Substitutions in a minibinder against a bacterial DUF904 domain-containing protein

The target was a bacterial DUF904 domain-containing protein: MTLGNDRIKKKFDDIDDKIDLMMECCQSLQSENKVLLLRIETLKADLDGKITAETDNSEQEAVIQSKIEGLFLKLDTFSTGQNKTESSNL

The starting minibinder was: SKSPAELAEELTEIFEAIEEAIEEVEEEEALEEAEEEMGPYVARARGSKRKLLMLEILRMARRAKDLLRELARQDEELADKMADVFLEILDQV

Backbone model:
Amino acid sequence: MTLGNDRIKKKFDDIDDKIDLMMECCQSLQSENKVLLLRIETLKADLDGKITAETDNSEQEAVIQSKIEGLFLKLDTFSTGQNKTESSNL
Amino acid sequence: SKSPAELAEELTEIFEAIEEAIEEVEEEEALEEAEEEMGPYVARARGSKRKLLMLEILRMARRAKDLLRELARQDEELADKMADVFLEILDQV
């Protein structure tokens, strides 16, 4: 009975529709993560530029770099665990 | 290439993982509502975890679909039954 094949094909279409709905919801989250990562890179570049301009203050530089590393580690725990694995795909 | 039994076993493991992730999402939603009184900082951190869980569910759902399609090529009757289970799980999301 050829209609049996149409039934499972319809089930796959329904599965695709549900996955498409989930992907639409998740695209907003992925876009937000990309924006946040760009803001962090910009802040890091700005701080690195300031540190380079004030290279004579090595104590201040060490404190700032330690804080930057702590912030990235914290964000890697939340955001880039999956994004790090998939960052070449972003 | 995997046998129908191996595909069905892997699909069952993925279905269970999706169910567990859905339970975690529901727990995070309940905690997020309770923590709104404590401040937006706590609620925002909780909401980010819920969003990451949803992305994991999406990844697992895509893998399950690919395996189910392969199963359908080898054993359409079993694939039809497992598709019903998968659709019921996806209705919870």
């Amino acid at each position: 009975m050829t209609l049996g094949n149409d039934r499972i094909k319809k089930k796959f279409d329904d599965i695709d529709d549900k996955i498409d709905l989930m992907m639409e919801c998740c695209q907003s989250l992925q876009s937000e993560n990309k924006v946040l990562l760009l803001r962090i890179e910009t802040l890091k570049a700005d701080l690195d530029g300031k540190i380079t301009a004030e290279t004579d203050n090595s104590e201040q530089e060490a404190v700032i770099q330690s804080k930057i590393e702590g912030l990235f580690l914290k964000l890697d725990t939340f955001s880039t665990g999956q994004n790090k694995t998939e960052s070449s795909n972003l | 290439s995997k046998s129908p039994a191996e595909l069905a076993e892997e699909l069952t493991e993925i279905f269970e993982a999706i169910e567990e992730a859905i339970e975690e999402v529901e727990e995070e939603e309940a905690l997020e509502e309770a923590e709104e009184e404590m401040g937006p900082y706590v609620a925002r951190a909780r909401g980010s975890k819920r969003k990451l869980l949803m992305l994991e569910i999406l990844r697992m759902a895509r893998r399950a679909k690919d395996l189910l399609r392969e199963l359908a090529r080898q054993d359409e009757e079993l694939a039809d039954k497992m598709a019903d289970v998968f659709l019921e799980i996806l209705d919870q999301v």

All structures and effects on binding were computed, not measured, and may be mistaken.

The first round, D80E+D91L, was predicted to be harmless. In binder helix 3, residue 80 moved its salt bridge from target Lys11 to Arg7, while Leu91 gave up the bridge to target Lys18, which therefore seemed dispensable. The starting design remained the running best.

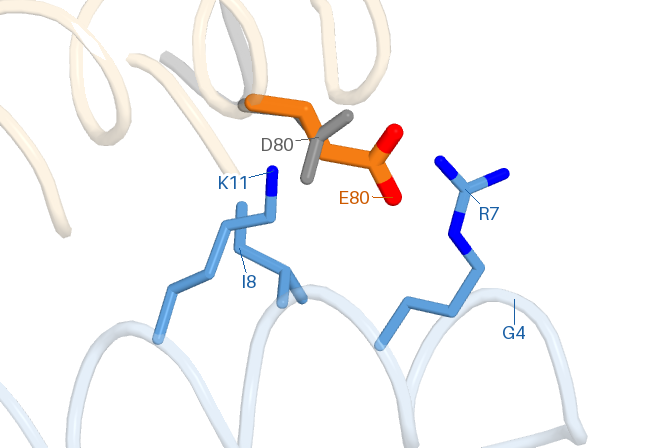
D80E near target Arg7, Ile8 and Lys11, with the old side chain gray, the new one orange and target residues blue. The close-ups each come from a single predicted structure, whose polar contacts are dashed; some don't hold up in repeat predictions, and the text doesn't count them.

A83Q made no appreciable predicted difference and was not kept. Where Ala83 in helix 3 had met only target Lys11, glutamine also reached Ile8 and Phe12 and hydrogen-bonded to the Ile8 backbone. Losses elsewhere, including binder Leu55 against target Leu29, may have offset this.

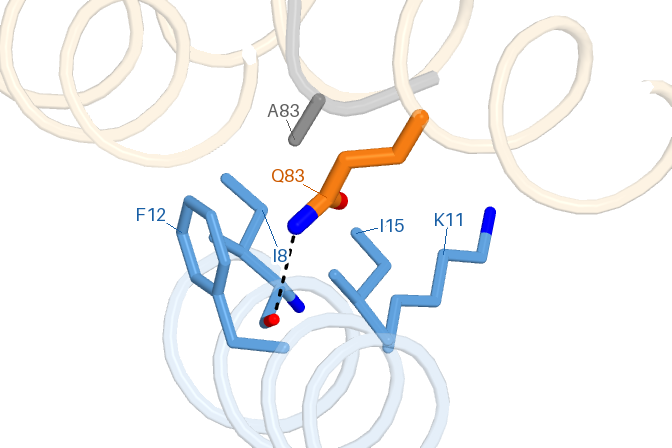
A83Q with target Ile8, Lys11 and Phe12.

Next, E56Q+A72Y+L87W was predicted to be harmful. The variant could not be placed reliably on the target. Binder Glu56 had lacked a stable partner, but Ala72 had rested against target Phe12, and Leu87 against Lys11, Asp14, Ile15 and Lys18, so bulky rings may have crowded either site.

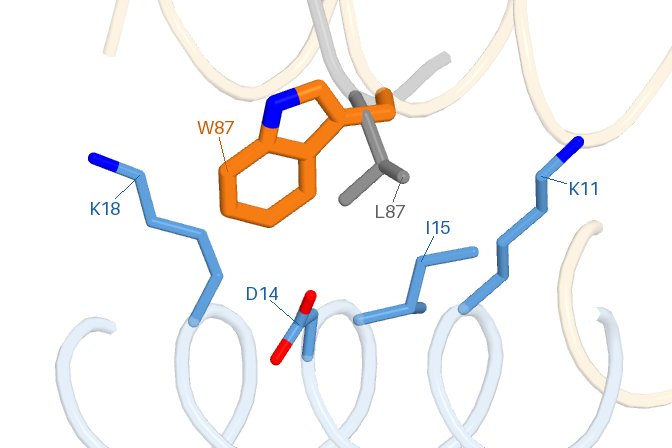
L87W with target Lys11, Asp14, Ile15 and Lys18.

Harm was also predicted for E76F+L87E, which yielded no dependable complex. Binder Glu76 had lain against target Ile8. A carboxylate at binder position 87 would probably suit neither the target's hydrophobic Ile15 nor its acidic Asp14, although neither substitution was tested alone.

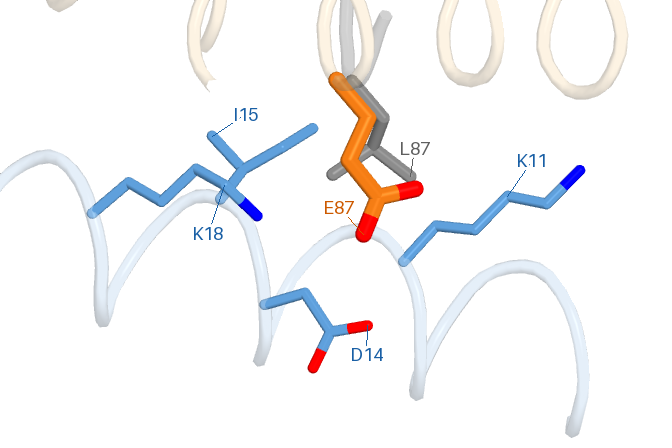
L87E with target Lys11, Asp14, Ile15 and Lys18.

A79V came out as neutral in the prediction. Binder Ala79 had grazed target Ile8, whereas the larger valine met Phe12, but this hydrophobic contact brought no evident benefit.

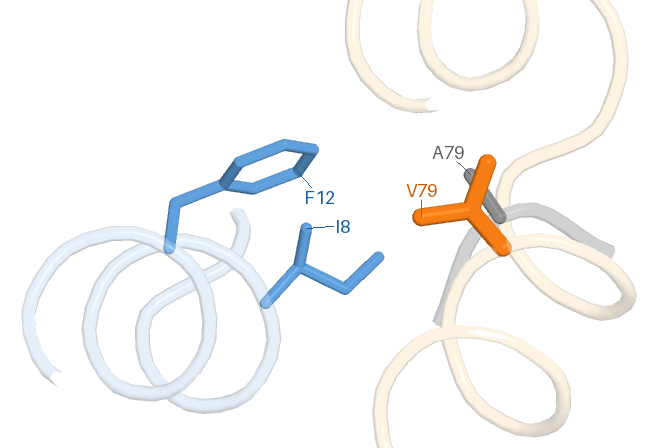
A79V with target Ile8 and Phe12.

The pair L52F+F86R was predicted to be harmful, and no reliable binding mode emerged. Binder Leu52 had contacted target Phe78, and binder Phe86 had covered target Ile15. Placing a charge on that isoleucine was one plausible cause, and added bulk at position 52 another.

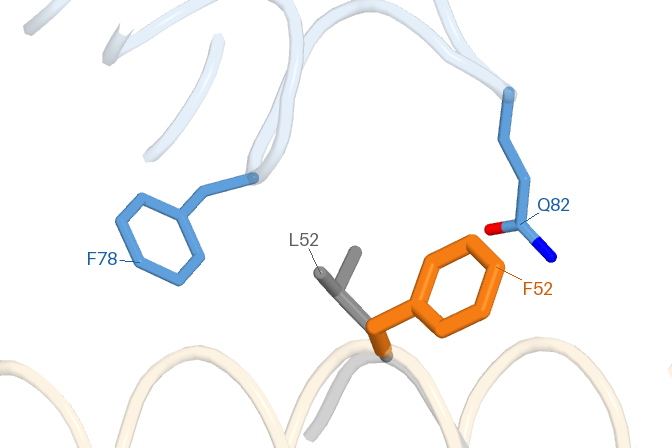
L52F, overlaid on the earlier pose, with target Phe78 and Gln82.

In round seven, A79V+D80Y was predicted to be harmless. Binder Val79 again met target Phe12, and Tyr80 traded the salt bridge with target Lys11 for packing along Arg7, Ile8 and Lys11. The exchange appeared even, and the starting design stood.

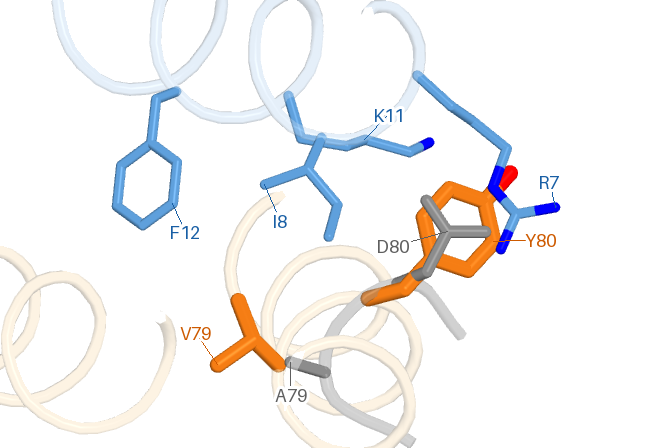
A79V+D80Y with target Arg7, Ile8, Lys11 and Phe12.

S48Q+K51I was predicted to be very helpful and became the running best. In helix 2, Lys51 had contacted target Leu29 and paired with Glu32; isoleucine instead lay against Leu29, Gln30 and Asn33. Gln48, replacing an unengaged serine, only brushed target Asn33. The binder shifted, giving up some hydrophobic contacts but bringing its Pro40 onto target Ile40 and its Arg44 into hydrogen bonds with target Asn33. A branched nonpolar residue at 51 may have favored this seating, though its contribution was not isolated.

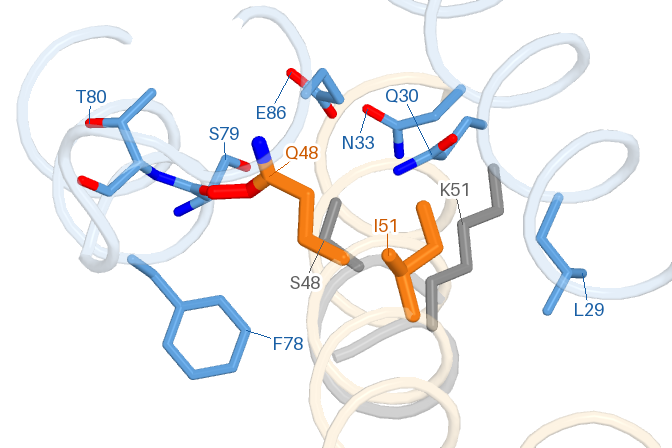
S48Q+K51I near target Leu29, Gln30 and Asn33, with the old binder overlaid on the new pose.

For P40I+R62M+R73W, the predicted effect was harmful. As the binder shifted, its residue 40 kept target Ile40 but exchanged Leu43 for Leu36 and Arg39. Met62 settled against target Ile19 and Phe78, and Trp73 against Met1, where the arginines had made little or no contact. Binder Ala61 and Leu90, however, left target Ile19 and Met22, perhaps outweighing those gains.

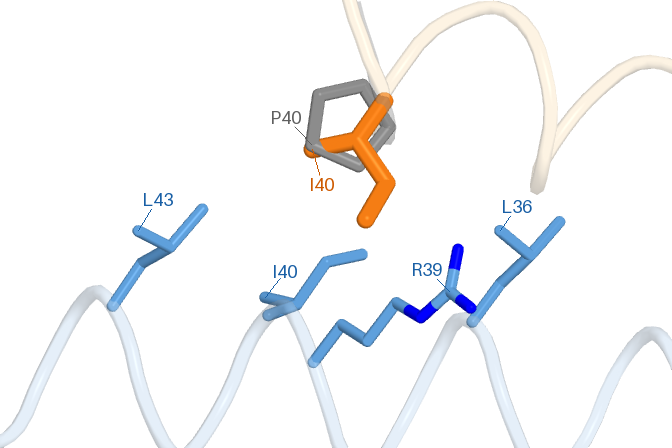
P40I near target Leu36, Arg39, Ile40 and Leu43, with the old binder overlaid on the new pose.

I51T+M54P+K65A was predicted to do harm. Thr51 lost the isoleucine's contacts, and Pro54, a likely helix breaker, retained little of the methionine's packing against target Met22 and Cys26. Lys65 had stretched across target Phe12, Ile15 and Ile19 and paired with Asp16, roles alanine could not fill. Any of the three could have been responsible.

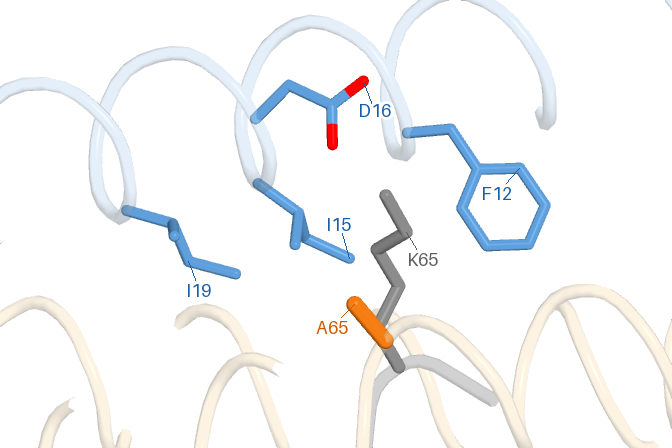
K65A with target Phe12, Ile15, Asp16 and Ile19.

Round eleven, Q48R+R73Y, was harmful by prediction. Local contacts did not explain this, since binder residue 48 still skimmed target Asn33 and residue 73 remained free. The cost may have been indirect, as binder Pro40 left target Ile40 and Arg44 lost its hydrogen bonds to target Asn33.

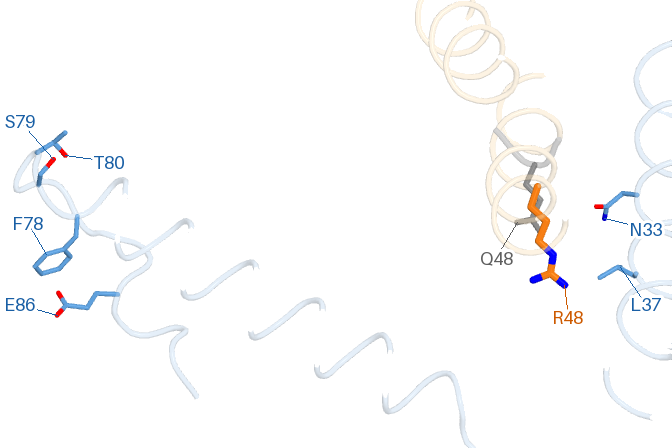
Q48R with target Asn33, Leu37 and Phe78.

Q48L+R73E was likewise predicted to be harmful. Leu48 packed more fully than glutamine, meeting target Asn33, Ile68 and Leu71, while Glu73 found no partner. The binder moved, and its Pro40 again parted from target Ile40, possibly a more valuable contact.

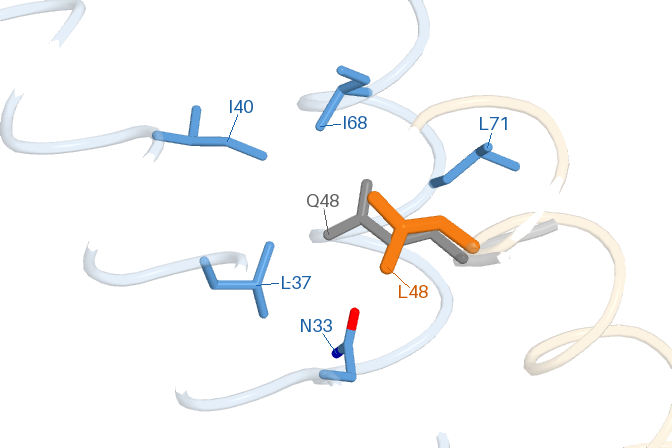
Q48L near target Asn33, Ile68 and Leu71, with the old binder overlaid on the new pose.

With Y41E+Q48L, the predicted harm was large. Glu41 lost the tyrosine's faint contacts with target Ile40 and Ser79, and Leu48 scarcely reached target Asn33. In the shifted complex, binder Pro40 and Arg44 came away from target Ile40 and Leu37, suggesting that this end of helix 2 had loosened.

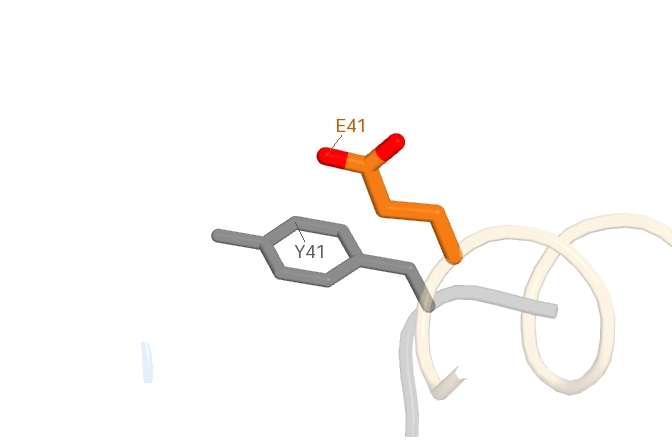
Y41E, with the old binder overlaid on the new pose and no target residue near enough to draw.

A83Q, tried again on the running best, was predicted to be helpful and was carried forward. As before, glutamine extended beyond target Lys11 to Ile8 and Phe12 and bonded to the Ile8 backbone. This time binder Arg44 also gained a hydrogen bond to the backbone of target Asn33, so the substitution's value apparently depended on how the rest of the binder sat.

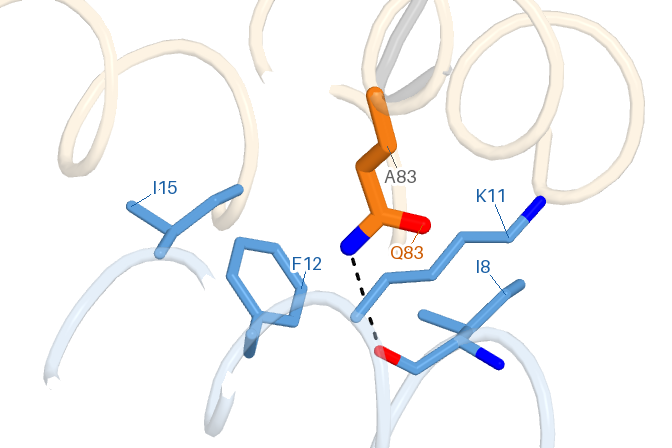
A83Q near target Ile8, Lys11 and Phe12, with the old binder overlaid on the new pose.

L55K was harmless in the prediction and was not retained. Lysine lay against target Cys26 as leucine had, presumably using its aliphatic stem.

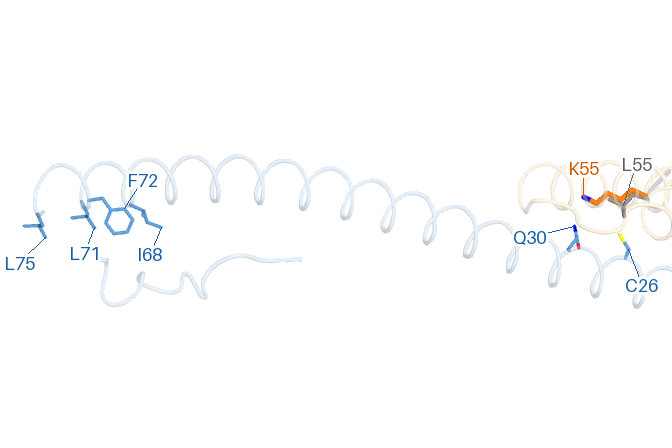
L55K with target Cys26 and Gln30.

F86W was predicted to be very harmful. The larger ring kept target Ile15 and added Ile19, but binder Lys65 and Arg62 lost their respective contacts with those same residues, and Arg44 lost its bond to the target Asn33 backbone. Tryptophan may have displaced its neighbors from an already filled site.

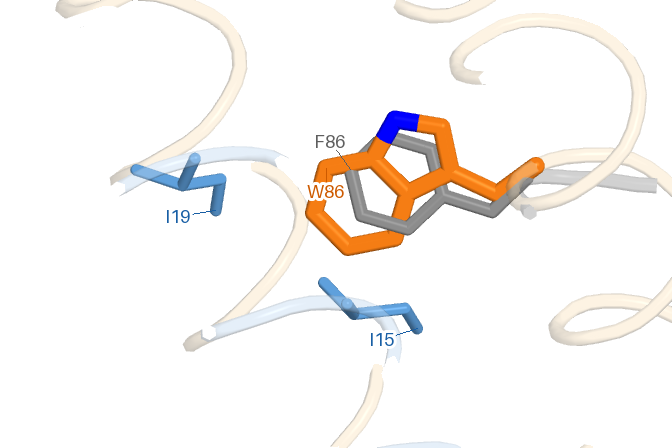
F86W near target Ile15 and Ile19, with the old binder overlaid on the new pose.

For Q48L+K65L, severe harm was predicted, and no credible complex was obtained. Binder Gln48 had been peripheral, whereas Lys65 had covered target Phe12 and Ile15 and formed a salt bridge with Asp16 that leucine could not make. That loss probably mattered, although every variant carrying Q48L had fared poorly.

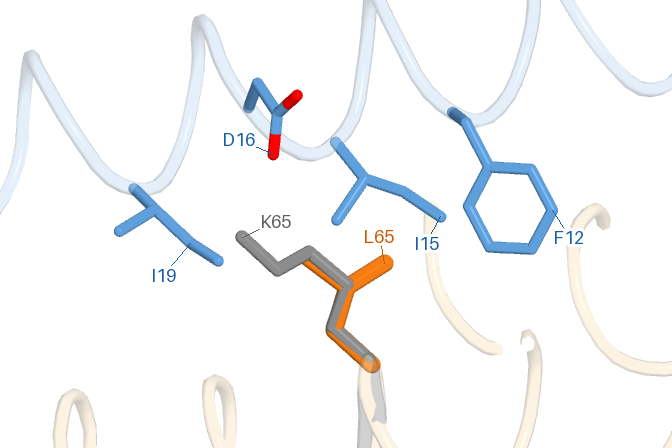
K65L, overlaid on the earlier pose, with target Phe12, Ile15 and Asp16.

E36R+Y41E+L58I was predicted to be helpful and became the running best. Glu41 preserved the tyrosine's contact with target Ile40 and added a salt bridge to Lys44. Ile58 held target Met22 and Met23 but released Ile19, and Arg36, in a binder loop, stayed unengaged. Binder Arg50 and Met54 also gained packing against target Leu29 and Met22. The new charge pair plausibly contributed, but Y41E had formed no such bridge alongside Q48L and was never tested alone.

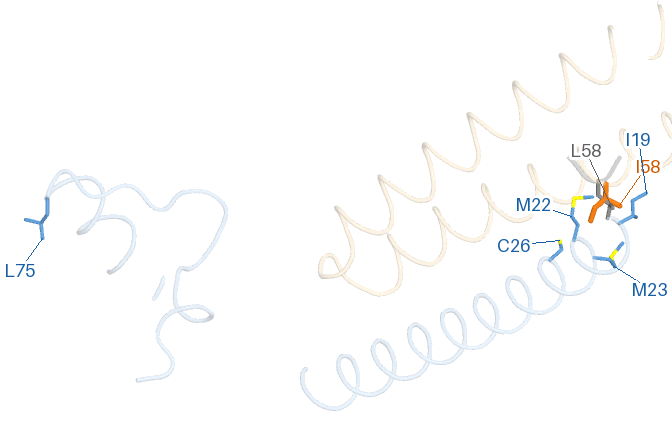
L58I with target Ile19, Met22 and Met23.

The best design overall carried E36R+Y41E+S48Q+K51I+L58I+A83Q and was predicted to be far better than the start, with an interface modelled at moderate confidence: SKSPAELAEELTEIFEAIEEAIEEVEEEEALEEAEREMGPEVARARGQKRILLMLEIIRMARRAKDLLRELARQDEELADKMQDVFLEILDQV

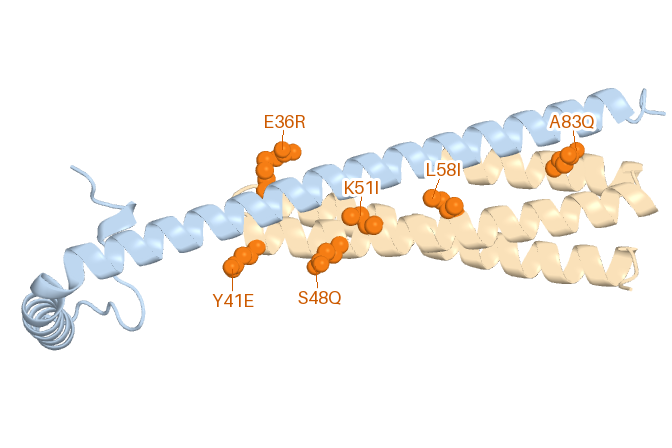
The final complex, with the target pale blue, the binder pale orange and the substituted side chains as orange spheres.

Taken together, the predictions favored a binder that covered the target's hydrophobic helical face from Ile8 to Leu43. Binder helix 2 supplied Pro40 against target Ile40, Arg44 for hydrogen bonding to target Asn33, and nonpolar residues at 51, 54 and 58 along target Met22 to Leu29. Lysine suited position 65, combining packing with a charge opposite target Asp16, and glutamate at 41 could complement target Lys44 in a suitable background. On helix 3, the preferred arrangement was a hydrogen-bonding glutamine at 83, with Phe86 and Leu87 around target Ile15.

Binder positions 55, 79, 80 and 91 tolerated the changes tried without predicted gain. The predictions argued against tryptophan at 86 and, from combined substitutions only, against charge at 86 or 87, extra bulk at 87, proline at 54, and replacing Gln48 or Lys65. Additional contacts were generally no advantage when they displaced the packing around target Ile15, Ile19 or Ile40.